Mutations in a nanobody against a Dyadobacter DUF2846 protein

The nanobody covers a surface of β-strands and adjoining loops on a DUF2846 domain-containing protein from Dyadobacter, where aromatic and aliphatic side chains lie among charged ones. All structures and binding outcomes here come from computational prediction, not from experiment.

Target sequence: MKAHYLLFSLICLAAPFAGMAQVQRMAVPVVNTSYSKGDNGYFFALRDVPLSQNQFIFSADLLKKAIYVKGDRNIALSHTMTVKTAKGFDMYFSANDYNITLAIKEARAMDDQTIEYKGTLFVRHGSEKEKIAVHGFQNR

Starting nanobody: EVQLVESGGGLVQAGGSLRLFCAASGFTLSDDLIAWLRQAPGKRREWVALIDWSDKTSYADSVKDRFTISRDNAKNTVSLQMNSLKPEDTAIYFCARIMPFGRDLWGQGTQVTVSS

Here is the predicted structure of the unmutated complex.
Amino acid sequence: MKAHYLLFSLICLAAPFAGMAQVQRMAVPVVNTSYSKGDNGYFFALRDVPLSQNQFIFSADLLKKAIYVKGDRNIALSHTMTVKTAKGFDMYFSANDYNITLAIKEARAMDDQTIEYKGTLFVRHGSEKEKIAVHGFQNR
Amino acid sequence: EVQLVESGGGLVQAGGSLRLFCAASGFTLSDDLIAWLRQAPGKRREWVALIDWSDKTSYADSVKDRFTISRDNAKNTVSLQMNSLKPEDTAIYFCARIMPFGRDLWGQGTQVTVSS
């Protein structure tokens, strides 16, 4: 058995966004998100889409499972790692040929007890790379 | 042991000012998302002010331009300067470390009472 696990995982995690092309576009209408007010977890939309429209392109339960919406497809991913950075958090998710990093870099207080998070979704699928500006919130 | 402790609460007349402090032990506040919340008698707890990992600040509309949150890394504290206080600001004020993927850490609270 090789003891290269730590080196490999650190290298893979450290380089996911080098040279990524910047893509910011609205997805095809999200029809597979069945959000109910008070559902636990994380819910993120395109930055320019109001959160009140419940049109989330990325959702995650509390650090275990996530759904990424690409067009009319739902890609189920598993959480692999969360890294606390000096300027926020980077959450890592993987599935078959998808690797996604949710980088949360800003937090802003909203009404009641809701905190809006702003960040970037880095999506790698094969040789394709996307960088999507997102915002969202966590229900507690 | 990891702990947050609020201080600086008290009784003040309407129009007055008060400064609250949130001190951390066992961890460094400079790397954390810190919020002040308050709970008035018979009401739900509501957020008041927030300072994020990059020291960007935000405020509830009811306190905007009257309250200022700031971080002092040398003292490992976060403070809330409260000016032009109103009776509706009367509440227990809590300092919290908000963890997006973990459990929030709360202080025990400090009472602020604003008399007319």

Numbering is sequential along each chain, not by an antibody scheme. Mutations are always in the binder. Each round modifies the running best, initially the starting nanobody, and is compared with it.

Round 1. Ser58→Ile, in CDR2, is computed to be unfavorable. The serine lies against the target's Arg108 and hydrogen-bonds to the backbone of its Ala109. Isoleucine is bulkier and has no hydroxyl, so it probably cannot satisfy that backbone. The variant has no reliable placement and is dropped.

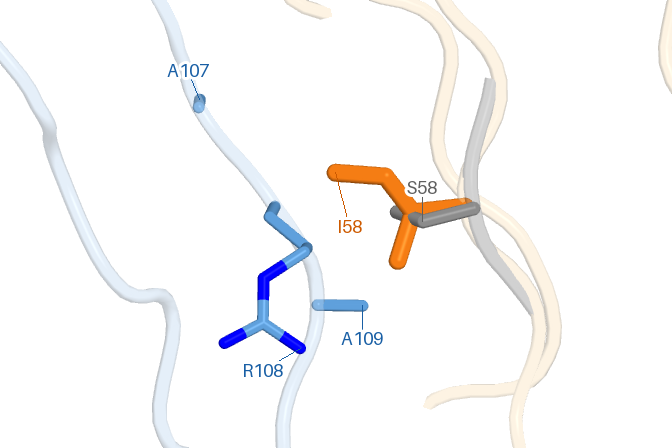
Ser58→Ile laid onto the earlier pose near target Ala107, Arg108 and Ala109, with the old side chain gray, the new one orange and target residues blue. Throughout, dashed lines are the polar contacts of just the one model drawn; only those that persist from model to model count as bonds in the text.

Round 2. Ser58→Tyr is computed to be strongly unfavorable and is also dropped. Tyrosine has a hydroxyl, but at the far end of a large ring, presumably out of position for the bond to target Ala109. The binding mode becomes uncertain. Taken with isoleucine, this suggests that the site needs a side chain both short and polar.

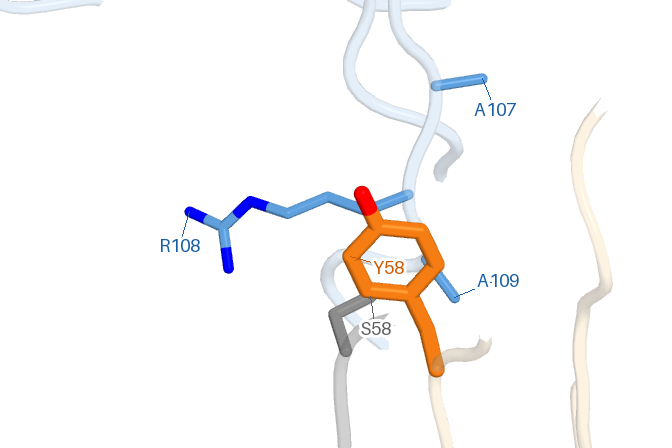
Ser58→Tyr near target Ala107, Arg108 and Ala109.

Round 3. Together, Asp31→Ser in CDR1 and Leu50→Arg in CDR2 are computed to be highly unfavorable. Asp31 only grazes target Lys84, whereas Leu50 rests on target Ala107 and Ile115. A charge on that nonpolar patch is a plausible cause, though the mutations are not separated. No dependable complex emerges, and neither is kept.

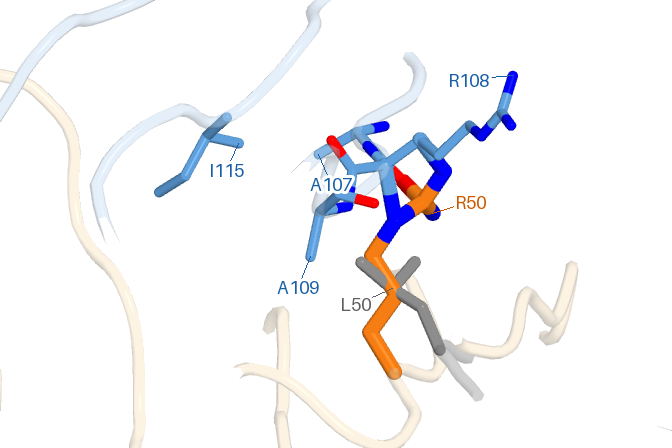
Leu50→Arg near target Ala107, Arg108, Ala109 and Ile115.

Round 4. The CDR3 combination Met99→Leu, Phe101→Gly and Asp104→Leu is computed to be very unfavorable. On the target, Met99 touches Phe89, Phe101 covers Tyr42 and Met91, and Asp104 forms a salt bridge with Arg140. Removing the ring and the charge together may leave the loop poorly anchored. Its new position is unresolved, and the starting design stands.

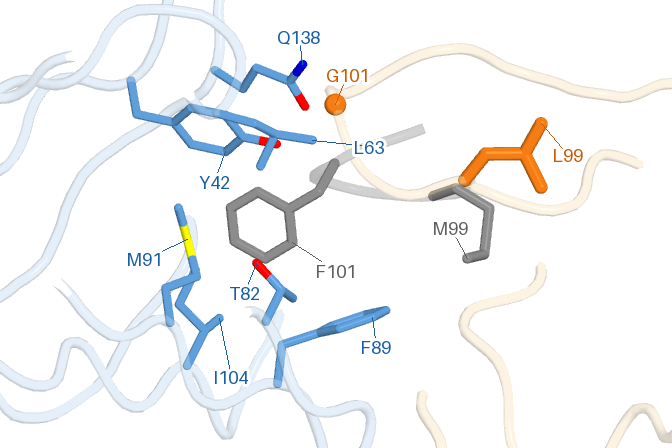
Phe101→Gly and Met99→Leu laid onto the earlier pose near target Tyr42, Phe89 and Met91.

Round 5. Met99→Glu is computed to be favorable and gives a new running best. The position gives up its contact with target Phe89 and gains a hydrogen bond from its own backbone to target Arg140, while binder Pro100 loses its packing against target Tyr42. An acid may suit this basic neighborhood, but no new salt bridge appears, so the contacts explain the gain only partly.

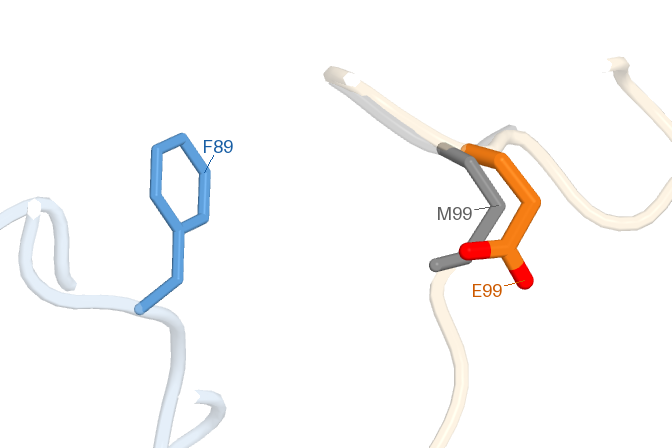
Met99→Glu beside target Phe89.

Round 6. With Leu50→Tyr, Asp52→Pro and Glu99→Ser, the change is computed to be strongly unfavorable. Asp52, in CDR2, hydrogen-bonds to the backbone of target Ala107, which a proline side chain cannot do. The set also enlarges the residue against target Ala107 and Ile115 and removes the newly added acid. Any of these could explain the uncertain docking, and all are discarded.

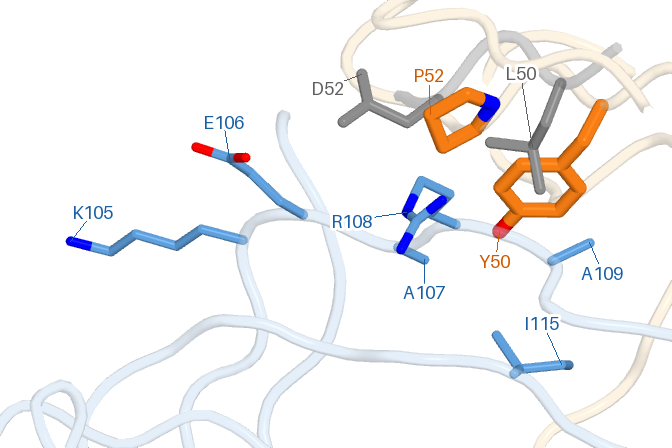
Leu50→Tyr and Asp52→Pro near target Glu106, Ala107, Arg108 and Ile115.

Round 7. Asp31→Ile and Leu33→Met in CDR1, with Trp53→Ala in CDR2, are computed to be favorable, and all enter the running best. Position 31 trades a backbone hydrogen bond to target Lys84 for packing against Lys84 and Thr85. Position 33 shifts from target Ala107 to Tyr117. Trp53 spreads broadly over the target, including Lys87, Phe89, Glu106 and Tyr117, whereas alanine touches only Lys87. Elsewhere, binder Glu99 gains a salt bridge with target Lys84, although binder Arg97 also nears that like charge. Binder Pro100 reaches target Thr82, and binder Leu50 leaves target Ile115. Removing the large ring may let the loops settle differently, but no single mutation can be credited.

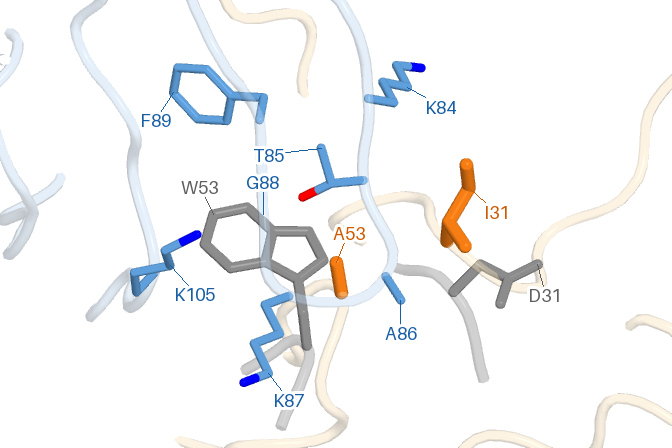
Trp53→Ala and Asp31→Ile near target Lys84, Thr85, Lys87 and Phe89.

Round 8. Pro100→Met, Phe101→His and Asp104→Gln, all in CDR3, are computed to be markedly unfavorable. Pro100 sits against target Thr82 and Phe89, its backbone bonded to target Tyr42 and Gln138. Phe101 lies among target residues including Tyr42, His79, Met91 and Phe93. A looser loop, a more polar ring and loss of the salt bridge to target Arg140 could each contribute. The variant cannot be placed with confidence and is set aside.

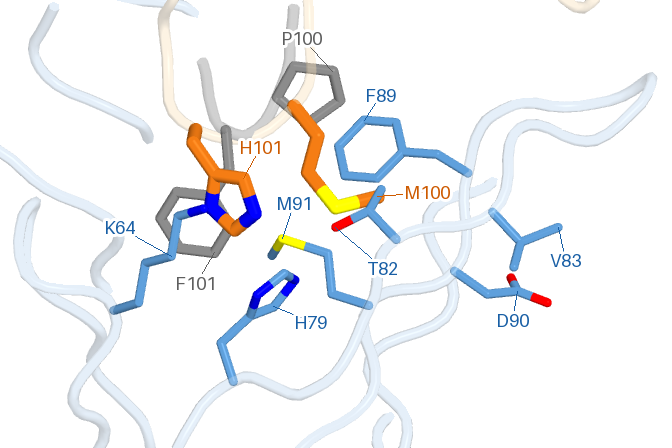
Phe101→His and Pro100→Met laid onto the earlier pose near target His79, Thr82, Phe89 and Met91.

Round 9. The pair Met33→Phe and Ser58→Val is computed to be very unfavorable. A rigid ring may fit less easily than methionine against target Tyr117, and valine lacks the hydroxyl that bonds to target Ala109. The earlier serine replacements suggest that the latter could suffice. The complex is poorly defined, and the running best is unchanged.

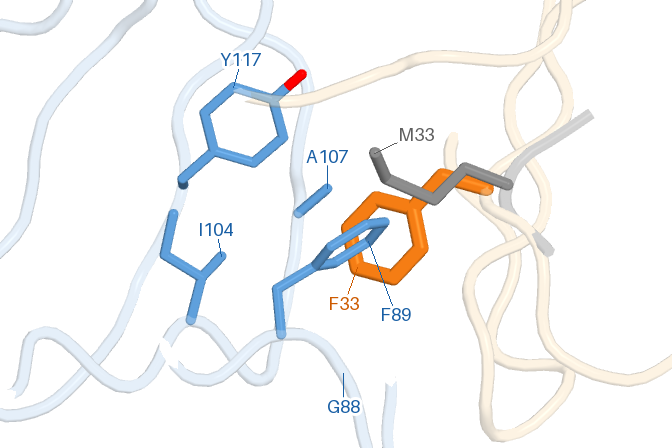
Met33→Phe near target Phe89, Ala107 and Tyr117.

Round 10. Ser54→Lys in CDR2, with Pro100→Val and Asp104→Ala, is computed to be unfavorable by a wide margin. Ser54 brushes target Ala86, Lys87 and Lys105, so a lysine there may be repelled. CDR3 simultaneously loses its proline constraint and its charge pairing with target Arg140. No reliable arrangement is found, and the mutations are dropped.

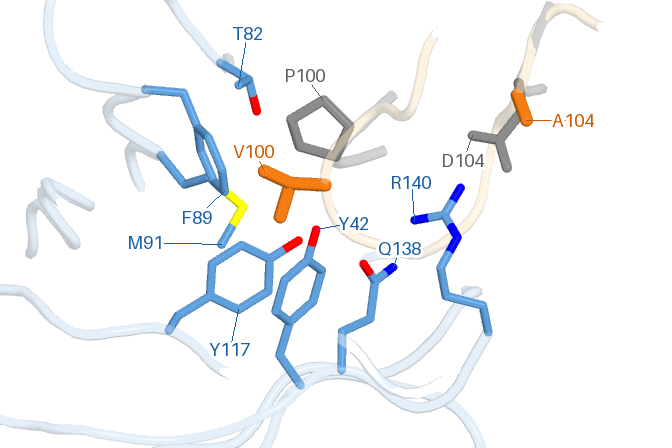
Pro100→Val and Asp104→Ala laid onto the earlier pose near target Tyr42, Thr82, Phe89 and Arg140.

Round 11. Ala53→Leu, Lys56→Asn and Asp104→Asn are computed to be strongly unfavorable as a set. Lys56, in CDR2, forms a salt bridge with target Glu106, as Asp104 does with target Arg140, and neutral asparagine can reproduce neither. These losses may outweigh the added bulk beside target Lys87, but the uncertain structure cannot confirm this. None is retained.

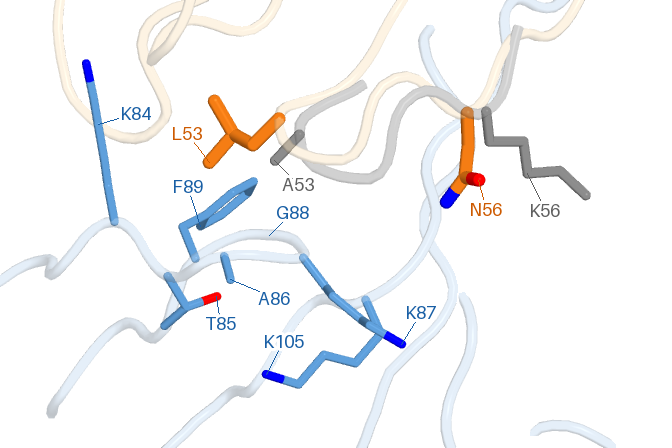
Ala53→Leu and Lys56→Asn with target Lys84, Lys87, Phe89 and Lys105.

Round 12. The combination of Ser54→Gly and Phe101→Met is computed to be favorable and becomes the running best. Glycine still lightly contacts target Ala86 and Lys87, but not Lys105. Methionine keeps target His79 and Met91 while giving up the ring's packing against Tyr42, Lys64 and Phe93. The backbone hydrogen bonds from binder Glu99 to target Arg140 and from binder Pro100 to target Gln138 also disappear. These losses do not explain the gain, which might reflect an easier fit for the more flexible residues.

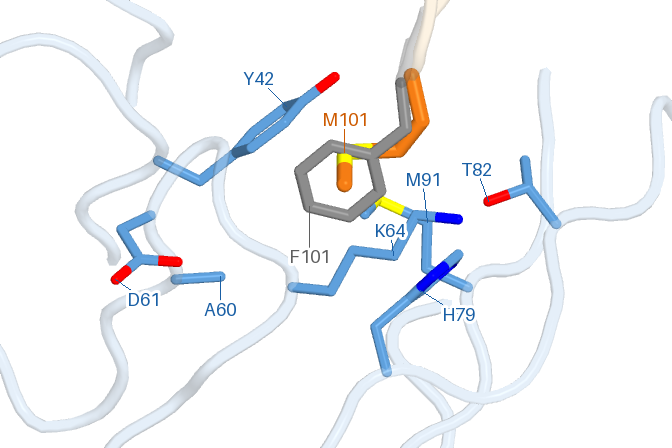
Phe101→Met near target Tyr42, Lys64, His79 and Met91.

Round 13. Ser58→His with Asp104→Gln is computed to be highly unfavorable. Both new residues can hydrogen-bond, but histidine is probably too large to take serine's place beside target Arg108 and Ala109, and glutamine offers target Arg140 no charge. The binder's position becomes doubtful, and the pair is discarded.

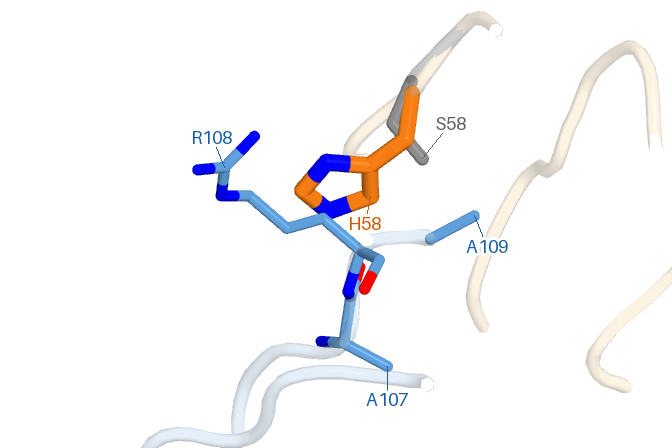
Ser58→His laid onto the earlier pose near target Ala107, Arg108 and Ala109.

Round 14. For Leu50→Arg and Ala53→Ser, the effect is computed to be very unfavorable. Leu50 now lies along target Ala107, Arg108 and Ala109, where arginine would bring bulk and a like charge. The change beside target Lys87 is modest by comparison. Arginine is thus the likelier cause, though it is never tested alone. The placement is unreliable, and the running best stays.

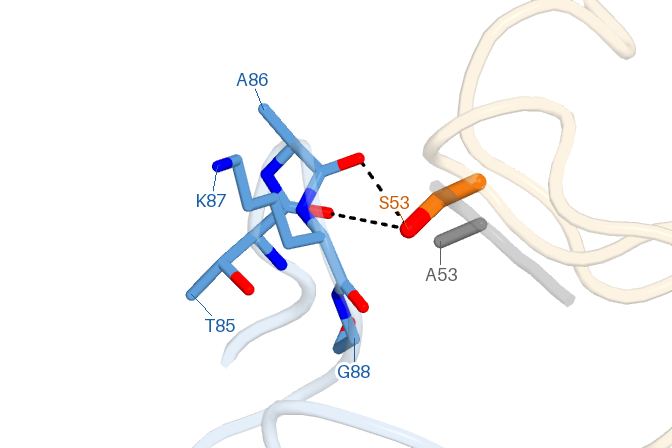
Ala53→Ser near target Thr85, Ala86, Lys87 and Gly88.

Round 15. Met101→Glu and Asp104→Leu are together computed to be markedly unfavorable. The first puts a charge where a nonpolar chain meets target His79 and Met91, and the second removes the partner of target Arg140. Moving the acid along CDR3 apparently suits the surface poorly. The variant lacks a well-defined binding mode and is not kept.

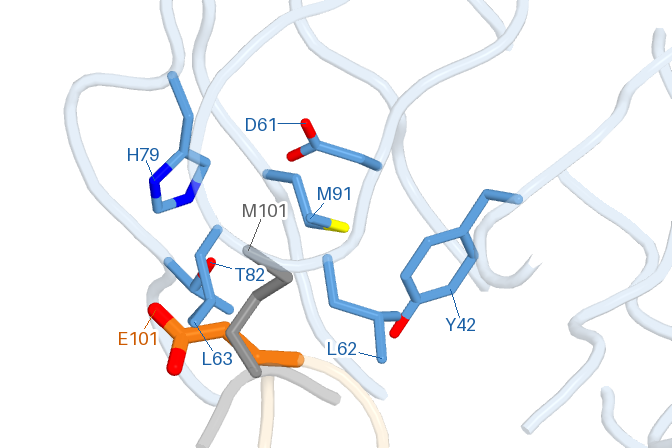
Met101→Glu near target Tyr42, Asp61, His79 and Met91.

Round 16. Ala53→Trp with Ser58→His is computed to be strongly unfavorable. The nanobody adopts a different pose. Trp53 lies against target Tyr92, Phe93, Ser94, Asn99 and Ile100 instead of Lys87, while His58 touches target Val83 and hydrogen-bonds to Tyr92. Since the starting design accommodates tryptophan, disruption of the serine site may drive the move. Neither mutation is carried forward.

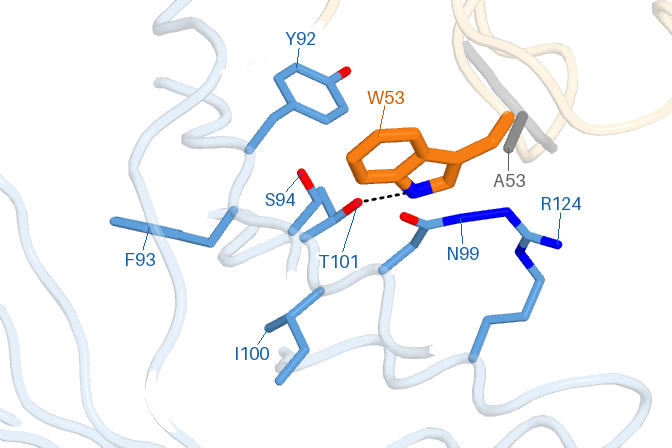
Ala53→Trp, with the old binder laid onto the new pose, near target Tyr92, Phe93, Ser94, Asn99 and Ile100.

Round 17. In CDR3, Arg97→His, Glu99→Tyr and Asp104→Glu are computed to be unfavorable by a large margin. Replacing Arg97 should ease repulsion from target Lys84, but tyrosine removes Glu99's salt bridge to that same lysine. Glu104 keeps the charge that pairs with target Arg140, though on a longer chain. Without a trustworthy structure these effects cannot be disentangled, and the set is dropped.

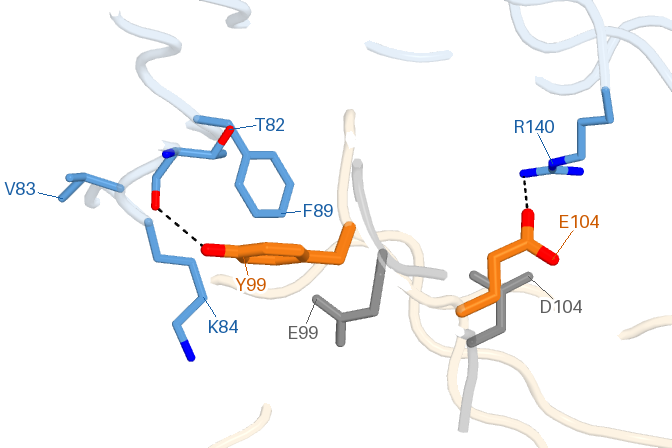
Glu99→Tyr and Asp104→Glu near target Lys84, Phe89 and Arg140.

Round 18. Gly54→Lys, Ser58→His and Pro100→Val are computed to be highly unfavorable. They bring a positive charge near target Lys87, replace the serine bonded to target Ala109, and remove the proline seated on target Thr82 and Phe89. Each is a plausible liability. The docking is again uncertain, and the running best is retained.

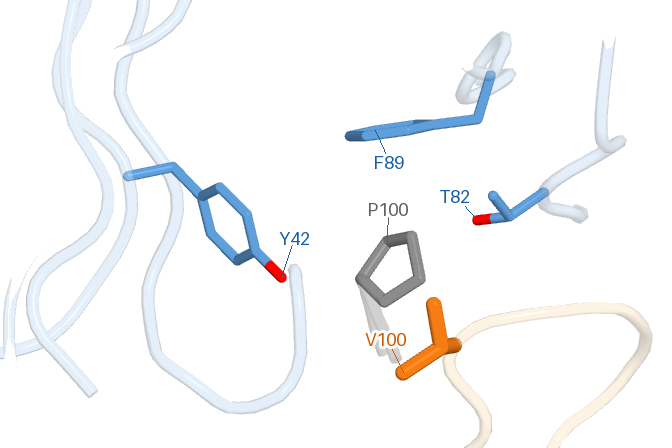
Pro100→Val near target Tyr42, Thr82 and Phe89.

The overall best is the design from round 12, carrying Asp31→Ile, Leu33→Met, Trp53→Ala, Ser54→Gly, Met99→Glu and Phe101→Met. It is computed to be far more favorable than the start, with a confidently predicted interface.

Final nanobody: EVQLVESGGGLVQAGGSLRLFCAASGFTLSIDMIAWLRQAPGKRREWVALIDAGDKTSYADSVKDRFTISRDNAKNTVSLQMNSLKPEDTAIYFCARIEPMGRDLWGQGTQVTVSS

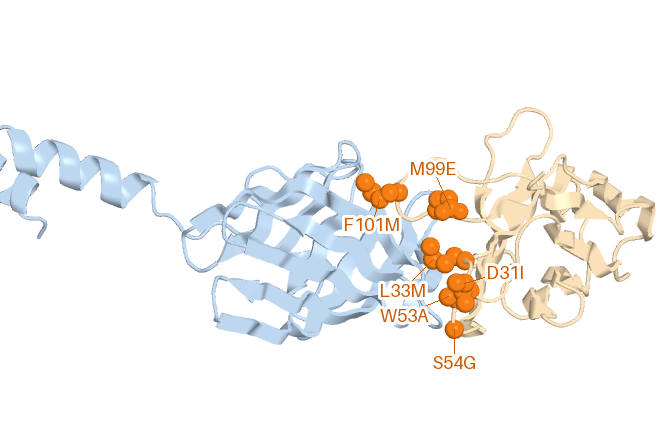
The final complex, with the target pale blue, the binder pale orange and side chains that differ from the start as orange spheres.

The predictions favor short polar side chains against the target's strand backbone: binder Ser58 at Ala109, the best-supported preference, and binder Asp52 at Ala107. Binder Leu50 and framework Trp47 supply nonpolar packing alongside. They also favor acids facing the target's basic residues, with binder Asp32 and Glu99 at Lys84 and binder Asp104 at Arg140. Every variant altering Asp104 fares much worse, although each carries other mutations.

The remaining modelled contacts are largely nonpolar. Binder Ile31 meets target Lys84 and Thr85, binder Met33 meets target Phe89 and Tyr117, and binder Met101 meets target His79 and Met91. Binder Pro100 rests on target Thr82 and Phe89, with its backbone bonded to target Tyr42. Small residues at binder positions 53 and 54 suffice beside target Lys87. The predictions argue against larger side chains at binder position 58 and, on the weaker evidence of combined mutations, against positive charge at 50 or 54, negative charge at 101, and loss of Pro100 or the CDR3 acids.